The starting design is an antibody Fv directed at the molybdopterin synthase sulfur carrier subunit of Desulfosporosinus sp. It sits across a set of the target's strands and the loops beside them. Every structure and binding effect described here is a prediction from scoring modelled interfaces, and none is measured. Residues are numbered sequentially along each chain.

Target: MIKVKIQLYAWLEKFTPAGEKIFEIELQLDSTVLDLIAKLNLPAEKVTLIIINGTQQKKKAILRDGDEVKLFPLIAGG

Starting design: VH: QVQLVQSGAEVKKPGSSVKVSCKASGYLSSIDAINWVRQAPGQGLEWMGWIIIKDGVPYYNPKFKGRVTITADKSTSTAYMELSSLRSEDTAVYYCARTTEYLPFDYWGQGTTVTVSS VL: DIVMTQSPDSLAVSLGERATINCRSSQSLLYSEGDNLLEWYQQKPGQPPKLLIYKGSTRFSGVPDRFSGSGSGTDFTLTISSLQAEDVAVYYCFHGDWASMTFGGGTKVEIK

This is the structural model for those sequences.
């Protein structure tokens, strides 16, 4: 299992656990950003920017323990 | 509503750098970003990148990565754009503009003219 | 990479007449519930751009009724139903998200 720190931006914030801005989630070893998106029940096609440890990454990127992940949606809330 | 006020005009020599400021007054949410957009004389608009002032998270148009540094001072609600290794083709008006979760570029600064000449 | 193509490059219209500006995107800008990720900006000489229309057809606060946006998918139109002297400007269509922000090349509108 790996633990990653997550921050969701803009209208994705409504998928954040209550009362938190940054939260942790456990994933299986070798999980991808796409696996994270699925576990969070986010609409994958509407996540358009992924930043891991300050660097833009693709949905295929493999997550590592302690990664800091920021997800941004399309600009058009709701 | 928000107002964006930029620093004054600059005249620079090739090879130098310029740092432009954009002070936001009024309401900014924790996820509002300040963008930098430039416009060369007689040309269209070109997006350079953004920063979320309240958490200091910048993002760059890959075209400018390595030459542009976008920073913020959250205590003064001010964003900065620094462009290095200036060339004559960097002569432009540099605008800041706000992006919210709902709207790109809903409010703009007045623009800062940067002239690069020898 | 989405390419935004405007036509015409310039347009001369008599006062009180209709001006029509077209914008085409290389990919569909339609997203959920029929909204399009397409904006229109007006830039008067010597001024910063200002937002006119967002989501393809919604007027921004304070924008006069004579400005309307229409179209969907890849083809969009900005219409000025009765051109006023203060409408002389360059008009830009725009598409963007947090990762990429792209302006059309602009359409200059003048009084005939």
């Amino acid at each position: 299992m790996i633990k990653v720190k997550i921050q969701l931006y803009a209208w994705l914030e409504k998928f954040t656990p209550a009362g938190e801005k940054i939260f942790e989630i456990e994933l299986q070893l070798d999980s991808t950003v796409l696996d994270l998106i699925a576990k969070l029940n986010l609409p994958a096609e509407k996540v358009t920017l992924i930043i891991i440890n300050g660097t833009q990454q693709k949905k295929k990127a493999i997550l590592r323990d302690g990664d800091e992940v920021k997800l941004f949606p399309l600009i058009a809330g709701g | 509503q928000v107002q964006l006020v930029q620093s004054g005009a600059e005249v620079k020599k090739p090879g130098s750098s310029v740092k432009v400021s954009c002070k936001a007054s009024g309401y900014l949410s924790s996820i509002d970003a300040i963008n930098w957009v430039r416009q060369a004389p007689g040309q269209g608009l070109e997006w350079m990148g953004w920063i979320i002032i309240k958490d200091g998270v910048p993002y760059y148009n890959p075209k400018f990565k390595g030459r542009v540094t976008i920073t913020a001072d959250k205590s003064t609600s001010t964003a900065y754009m620094e462009l290095s290794s200036l060339r004559s083709e960097d002569t432009a008006v540099y605008y800041c503009a706000r992006t919210t979760e709902y709207l790109p570029f809903d409010y703009w600064g007045q623009g800062t003219t940067v002239t690069v000449s020898s | 990479d989405i390419v935004m193509t405007q036509s015409p490059d310039s347009l001369a219209v008599s006062l009180g007449e209709r001006a029509t500006i077209n914008c085409r995107s290389s990919q569909s800008l339609l997203y959920s519930e029929g909204d399009n990720l397409l904006e229109w900006y007006q830039q008067k000489p010597g001024q910063p751009p200002k937002l006119l229309i967002y989501k393809g057809s919604t007027r921004f606060s304070g924008v006069p009724d004579r400005f309307s946006g229409s179209g969907s998918g890849t083809d969009f139109t900005l219409t000025i139903s009765s051109l006023q002297a203060e409408d002389v400007a360059v008009y830009y269509c725009f598409h963007g998200d947090w990762a990429s922000m792209t302006f059309g090349g602009g359409t200059k509108v003048e009084i005939k």

Heavy Trp50 and light Trp98 both rest on target Leu49 and Phe72, while heavy Ile52 lies against target Tyr9 and Phe72. Nearby, heavy Asp55 and Tyr59 hydrogen-bond to target Tyr9 and Gln56, respectively. Heavy Ile31 and Glu101 meet target Ala10, and loops from both chains line the target's C-terminal tail from Leu74 to Gly77. This design is the current lead as the steps begin.

## Step 1: heavy Leu103Tyr/Pro104Tyr

With heavy Leu103Tyr/Pro104Tyr, the modelled interface deteriorates. Both original CDR-H3 residues only graze target Ile75, and the mutant cannot be placed reliably on the target. Two aromatic rings may be too bulky here, or the loop may miss its proline.

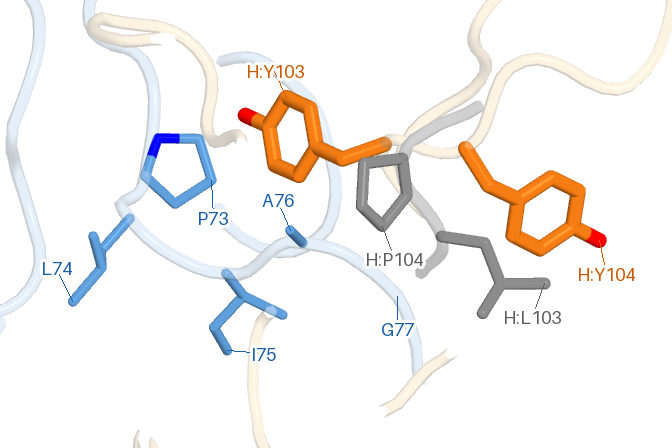
Heavy Leu103Tyr/Pro104Tyr beside target Pro73 to Gly77, with old side chains in gray, new ones in orange and target residues in blue. The close-ups each come from a single predicted structure, whose polar contacts are dashed; the text counts only contacts that most of the models share.

## Step 2: light Leu37Gln

Light Leu37Gln is predicted to be tolerated, without gain, and is not kept. The CDR-L1 leucine lies against target Leu74, whereas glutamine merely brushes Leu74 to Ala76. Some CDR-H2 packing is also lost, at no evident cost.

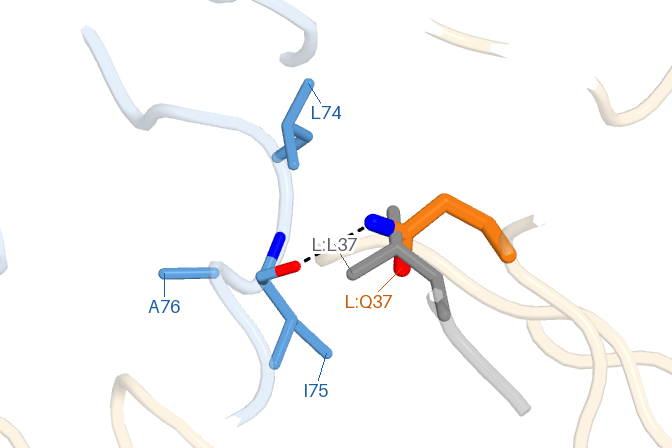
Light Leu37Gln with target Leu74, Ile75 and Ala76.

## Step 3: heavy Asp55Gly

Heavy Asp55Gly is predicted to diminish binding. It removes the CDR-H2 side chain that hydrogen-bonds to target Tyr9, and no dependable binding geometry emerges. Both the missing contact and glycine's flexibility could contribute.

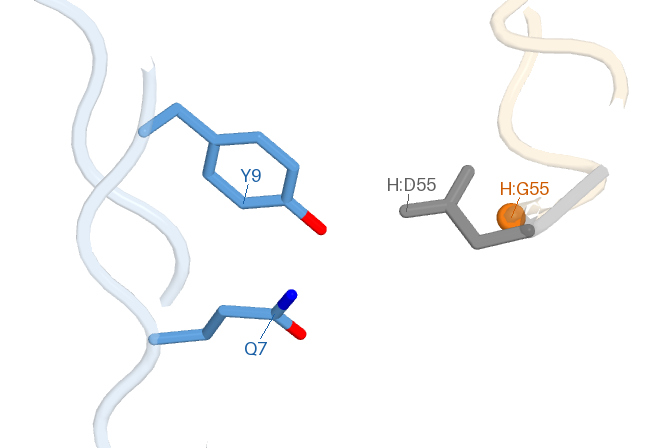
Heavy Asp55Gly near target Gln7 and Tyr9.

## Step 4: heavy Glu101Ile

Heavy Glu101Ile is far inferior by the score. In CDR-H3, the glutamate touches target Ala10, hydrogen-bonds to the backbone of Trp11 and makes a main-chain hydrogen bond with Ala76. The mutant's placement is uncertain, but a branched, nonpolar side chain plausibly suits these exposed backbone groups poorly.

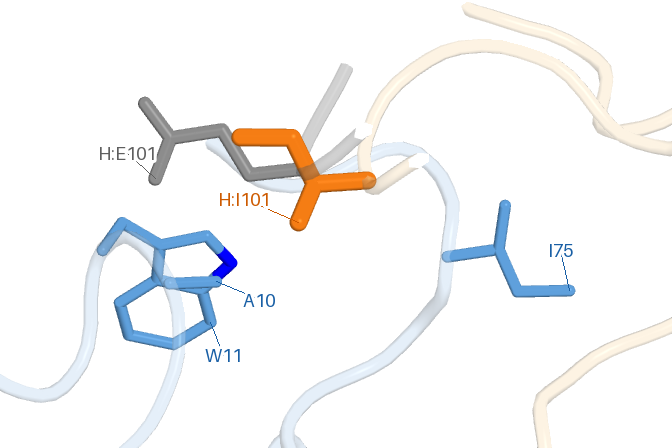
Heavy Glu101Ile with target Ala10, Trp11 and Ile75.

## Step 5: heavy Ile52Ala and light Tyr31Glu

Combining heavy Ile52Ala with light Tyr31Glu is predicted to be damaging. The isoleucine covers target Tyr9 and Phe72, and the tyrosine covers Leu74 and Ala76. Both mutations remove nonpolar surface, but their effects cannot be separated, and the variant has no trustworthy pose.

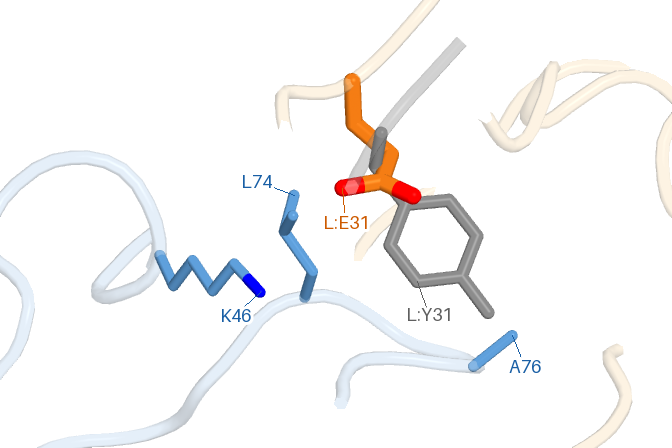
Light Tyr31Glu with target Lys46, Leu74 and Ala76.

## Step 6: heavy Ile31Ser

With heavy Ile31Ser, the modelled interface improves greatly, and this variant becomes the current lead. Isoleucine in CDR-H1 simply leans on target Ala10. Serine keeps that contact and adds hydrogen bonds to the Ala10 backbone and to Glu13, suggesting that a small hydroxyl group fits this polar edge better.

Elsewhere, heavy Ser30 now hydrogen-bonds to target Glu13, heavy Glu101 settles against target Trp11, and light Lys55 bonds to the backbone of target Ala76.

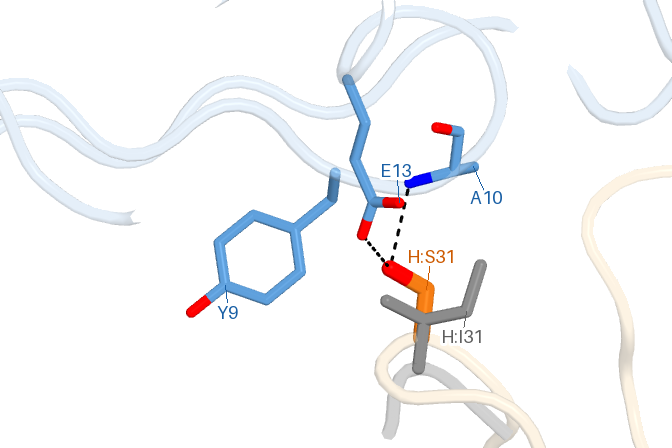
Heavy Ile31Ser beside target Tyr9, Ala10 and Glu13.

## Step 7: heavy Ser31Glu and light Asp97Glu/Trp98Ile

Heavy Ser31Glu with light Asp97Glu/Trp98Ile is predicted to diminish binding sharply. In the current lead, the serine bonds to target Ala10 and Glu13, the CDR-L3 aspartate touches Thr48, and the tryptophan spans Leu49, Phe72 and Ile75 while bonding to the Pro73 backbone. The mutant yields no reliable complex. Repulsion from target Glu13 and loss of the indole ring are both plausible causes.

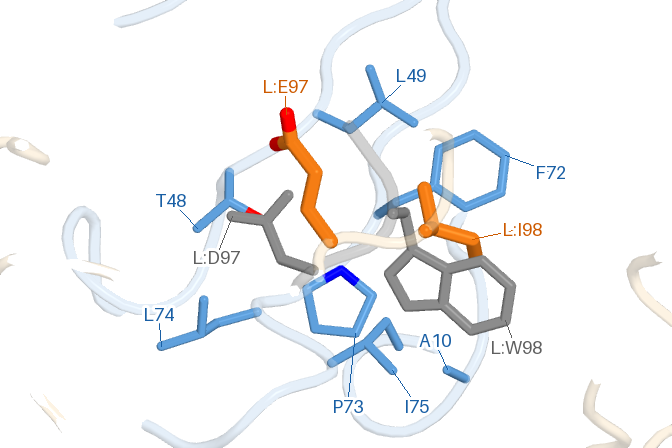
Light Asp97Glu/Trp98Ile with target Thr48, Leu49 and Phe72 to Ile75.

## Step 8: light Asp97Leu

The modelled interface deteriorates markedly with light Asp97Leu. This CDR-L3 position trades contact with target Thr48 for Leu74, while light Lys55 loses its hydrogen bond and packing with target Ala76. The new hydrophobic contact apparently fails to replace what aspartate provides, although the contacts do not fully explain so large a drop.

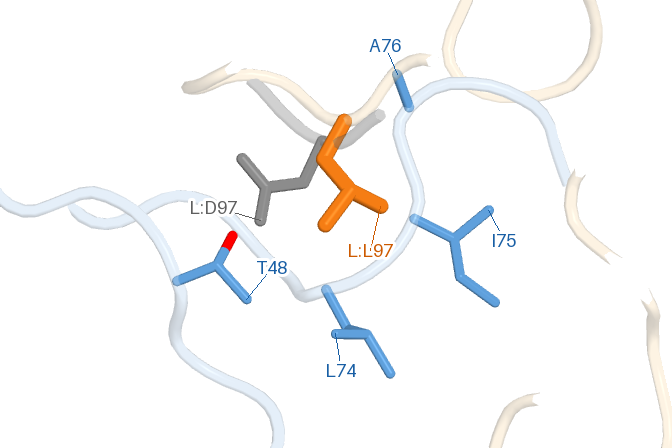
Light Asp97Leu near target Thr48 and Leu74 to Ala76.

## Step 9: heavy Tyr102Ile

Heavy Tyr102Ile is about equal by the score, so the current lead stands. Tyrosine rests on target Gly77, whereas isoleucine only skims Ile75 to Gly77, and heavy Thr99 loses contact with target Ile75. The aromatic ring seems dispensable at this point in CDR-H3.

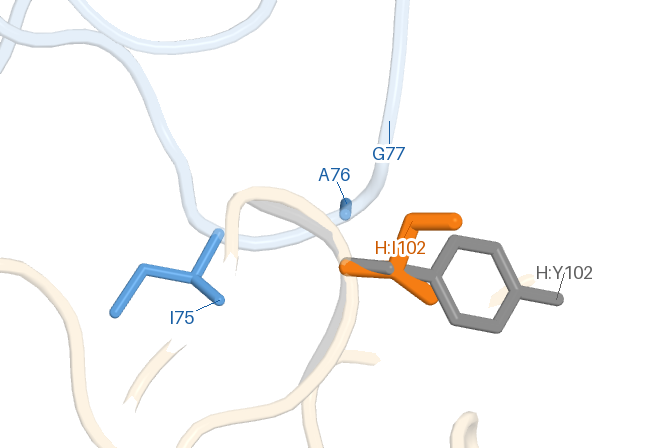
Heavy Tyr102Ile alongside target Ile75, Ala76 and Gly77.

## Step 10: heavy Ser31Trp and light Glu33Thr/Lys55Phe

Heavy Ser31Trp with light Glu33Thr/Lys55Phe is predicted to be severely damaging. Tryptophan spreads over target Tyr9, Ala10 and Glu13 and still bonds to Glu13, but the bond to the Ala10 backbone disappears, as does that from heavy Ser30 to target Glu13.

Light Thr33 reduces a salt bridge with target Lys46 to simple packing, and light Phe55 in CDR-L2 touches target Ala76 without bonding to it. The collective loss of polar interactions probably outweighs the added packing.

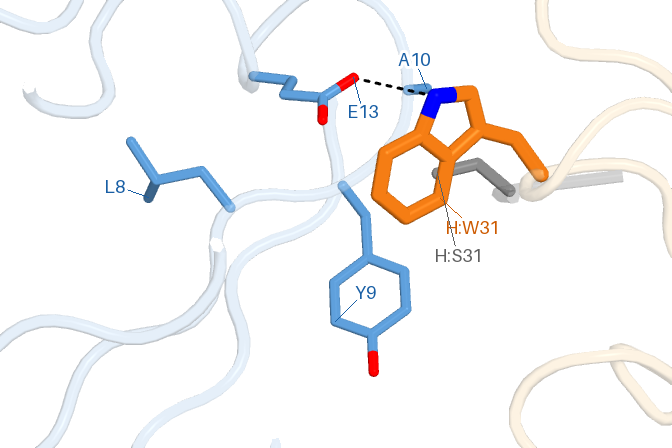
Heavy Ser31Trp with target Leu8, Tyr9, Ala10 and Glu13.

## Step 11: heavy Pro104Arg and light Glu33Asp

Heavy Pro104Arg with light Glu33Asp leaves predicted binding essentially unchanged and is not adopted. Arginine gives up proline's contact with target Ile75 and finds no lasting partner. The shorter aspartate loses the salt bridge to target Lys46 and only grazes Ala76 and Gly77.

Heavy Thr99 and Glu101 also release target Ile75 and Trp11, respectively. Heavy Leu103 and light Leu37 close onto target Ile75, which may compensate.

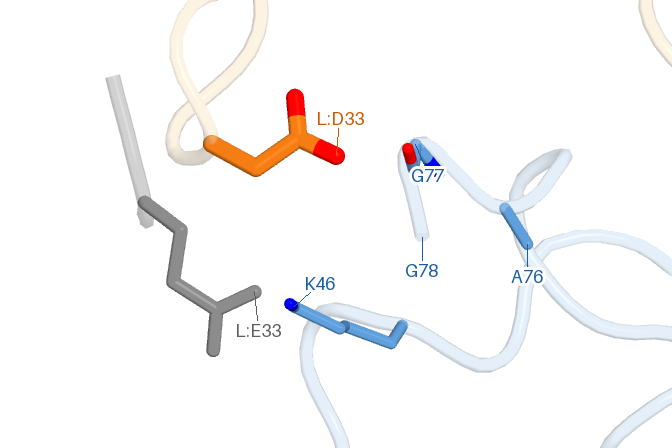
Light Glu33Asp with target Lys46 and Ala76 to Gly78.

## Step 12: heavy Tyr102Ser/Pro104Arg and light Leu37Tyr

Heavy Tyr102Ser/Pro104Arg with light Leu37Tyr is predicted to boost binding, and all three mutations pass into the current lead. Light Tyr37 lies against target Ile75 and Ala76, where leucine reached Leu74. Heavy Ser102 leaves target Gly77 and scarcely meets Ile75, and heavy Arg104 again has no persistent contact.

Heavy Leu103 replaces heavy Thr99 against target Ile75, and heavy Asp55 gains a salt bridge with target Lys70. The gain comes even though heavy Ser31 loses its packing on target Ala10, and heavy Glu101 loses its bond to target Trp11 and approaches the like-charged Glu13. Better coverage of the tail by tyrosine is a reasonable explanation, but no variant isolates it.

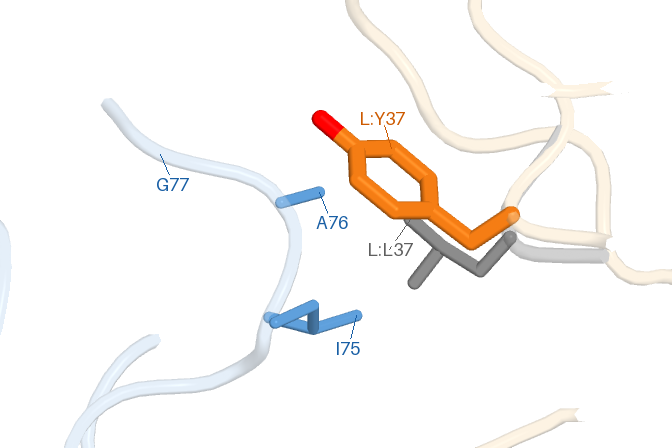
Light Leu37Tyr with target Ile75 to Gly77, the old binder superimposed on the new pose.

## Step 13: heavy Asp55Met/Glu101Asp

Heavy Asp55Met/Glu101Asp is predicted to be tolerated, and the current lead is unchanged. Methionine exchanges the hydrogen bond to target Tyr9 and the salt bridge to Lys70 for packing against both residues and Phe72. Heavy Asp101 still touches target Ala10 but no longer crowds the charge of Glu13. Each mutation may be neutral, or their effects may cancel.

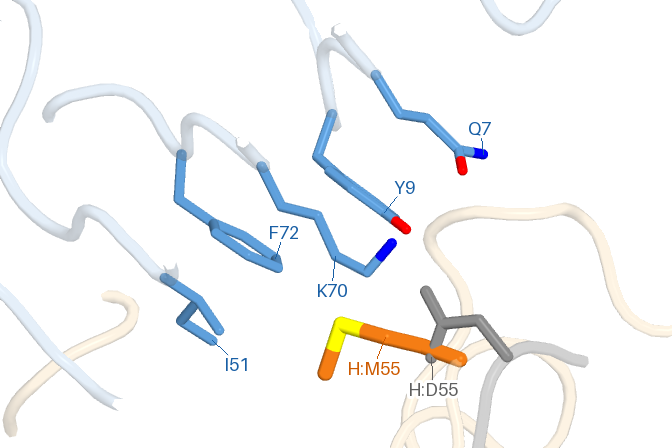
Heavy Asp55Met among target Gln7, Tyr9, Ile51, Lys70 and Phe72.

## Step 14: light Trp98Gly

Light Trp98Gly makes the design greatly inferior by the score. Tryptophan covers target Leu49 and Phe72, and without it the binder finds no convincing placement. This single mutation suggests that the large CDR-L3 ring anchors the antibody on the hydrophobic face of the strands.

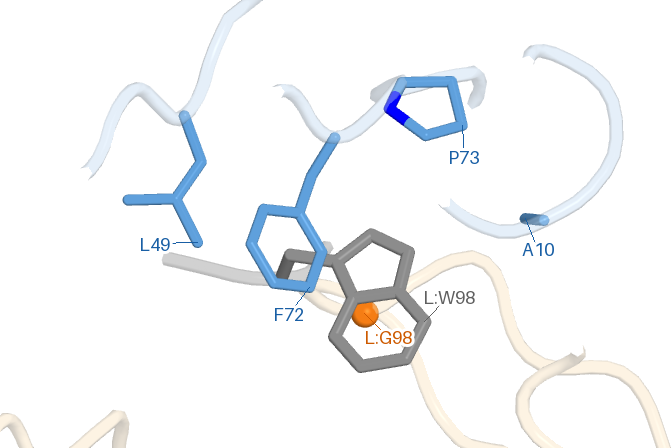
Light Trp98Gly with target Ala10, Leu49, Phe72 and Pro73.

## Step 15: heavy Ile52Ser

With heavy Ile52Ser, the modelled interface deteriorates steeply. Isoleucine nestles against target Tyr9 and Phe72, whereas serine holds no stable contact. The binder shifts, and heavy Ser31 loses its hydrogen bonds to target Ala10 and Glu13. New polar contacts from light Ser32 and Glu33 to target Glu45 and Lys46 seem a poor substitute for nonpolar bulk against the aromatic rings.

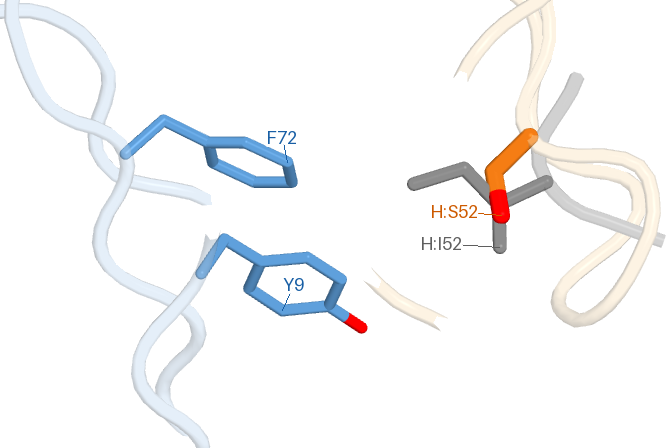
Heavy Ile52Ser beside target Tyr9 and Phe72.

## Step 16: heavy Asp55Gly/Glu101Asp/Leu103His

Heavy Asp55Gly/Glu101Asp/Leu103His is predicted to diminish binding substantially. Glycine forfeits the bonds to target Tyr9 and Lys70. In a shifted pose, heavy Asp101 moves from target Ala10 to Trp11 and makes a main-chain bond with Gly77, while heavy His103 keeps the contact with target Ile75. Light Tyr31 and Glu33 lose target Ala76. Step 3 makes the glycine a likely contributor, though the other mutations may share the cost.

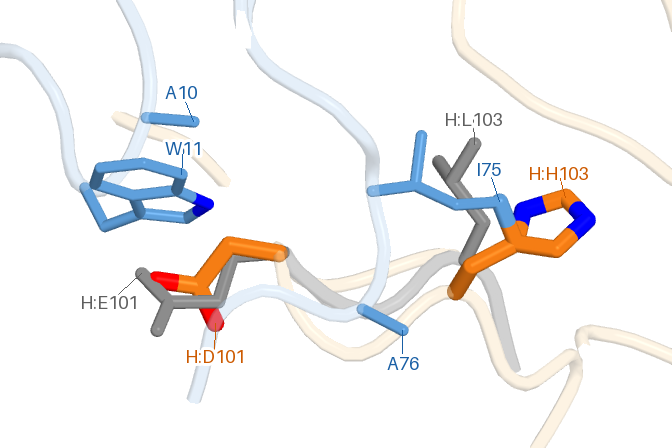
Heavy Glu101Asp/Leu103His with target Ala10, Trp11, Ile75 and Ala76, the old binder superimposed on the new pose.

## Step 17: heavy Pro58Lys and light Ser32Asp

Heavy Pro58Lys with light Ser32Asp is superior by the score and becomes the current lead. Lysine just reaches target Ile51, where proline had no consistent contact, and aspartate, like serine, only brushes target Lys46. The clearer change is at heavy Val57, which gains packing against target Tyr9 and Phe72.

Removing proline may let CDR-H2 settle closer, and aspartate may complement the charge of target Lys46, but neither mutation is tested alone.

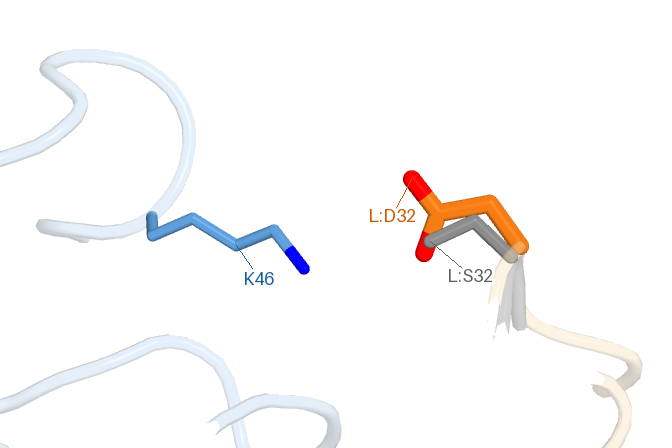
Light Ser32Asp near target Lys46.

## What the predictions favor

The best design carries heavy Ile31Ser/Pro58Lys/Tyr102Ser/Pro104Arg and light Ser32Asp/Leu37Tyr. It is far superior to the start by the score, and its interface is predicted with confidence.

Final design: VH: QVQLVQSGAEVKKPGSSVKVSCKASGYLSSSDAINWVRQAPGQGLEWMGWIIIKDGVKYYNPKFKGRVTITADKSTSTAYMELSSLRSEDTAVYYCARTTESLRFDYWGQGTTVTVSS VL: DIVMTQSPDSLAVSLGERATINCRSSQSLLYDEGDNYLEWYQQKPGQPPKLLIYKGSTRFSGVPDRFSGSGSGTDFTLTISSLQAEDVAVYYCFHGDWASMTFGGGTKVEIK

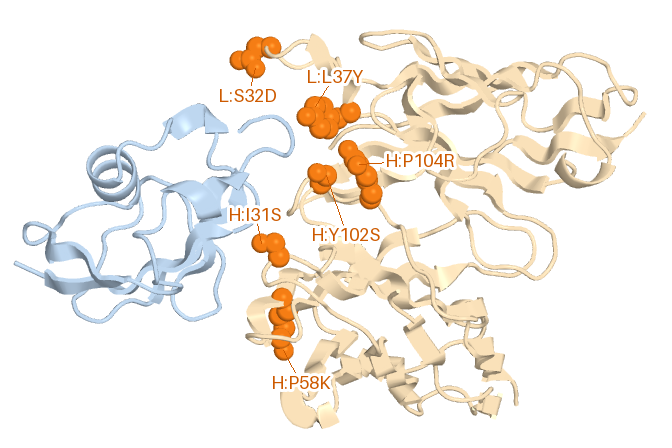
The whole final complex, with the target in pale blue, the binder in pale orange and side chains that differ from the start as orange spheres.

At the center, the predictions favor hydrophobic cover over target Tyr9, Leu49 and Phe72. The strongest evidence is for a large aromatic side chain at light 98 and an aliphatic one at heavy 52. Heavy Trp50, Val57 and Tyr59 complete this surface but are not tested by mutation.

Around that center, the preferences are more polar. A small hydrogen-bonding residue at heavy 31 suits target Ala10 and Glu13, and acidic residues fare much better than the branched hydrophobic ones tried at heavy 101 and light 97. Heavy 55 appears to need a side chain that reaches target Tyr9, whether through aspartate's hydrogen bonding or, possibly, methionine's packing. Along the target's tail, the favored design places light Tyr31, light Tyr37 and heavy Leu103 against Leu74 to Ala76, while heavy 102 accepts varied side chains.

The predictions argue against shrinking light Trp98 or heavy Ile52, placing glycine at heavy 55, or making heavy 101 or light 97 hydrophobic. Bulky or acidic residues at heavy 31 and paired tyrosines at heavy 103 and 104 also look unfavorable, although that evidence comes only from combined mutations.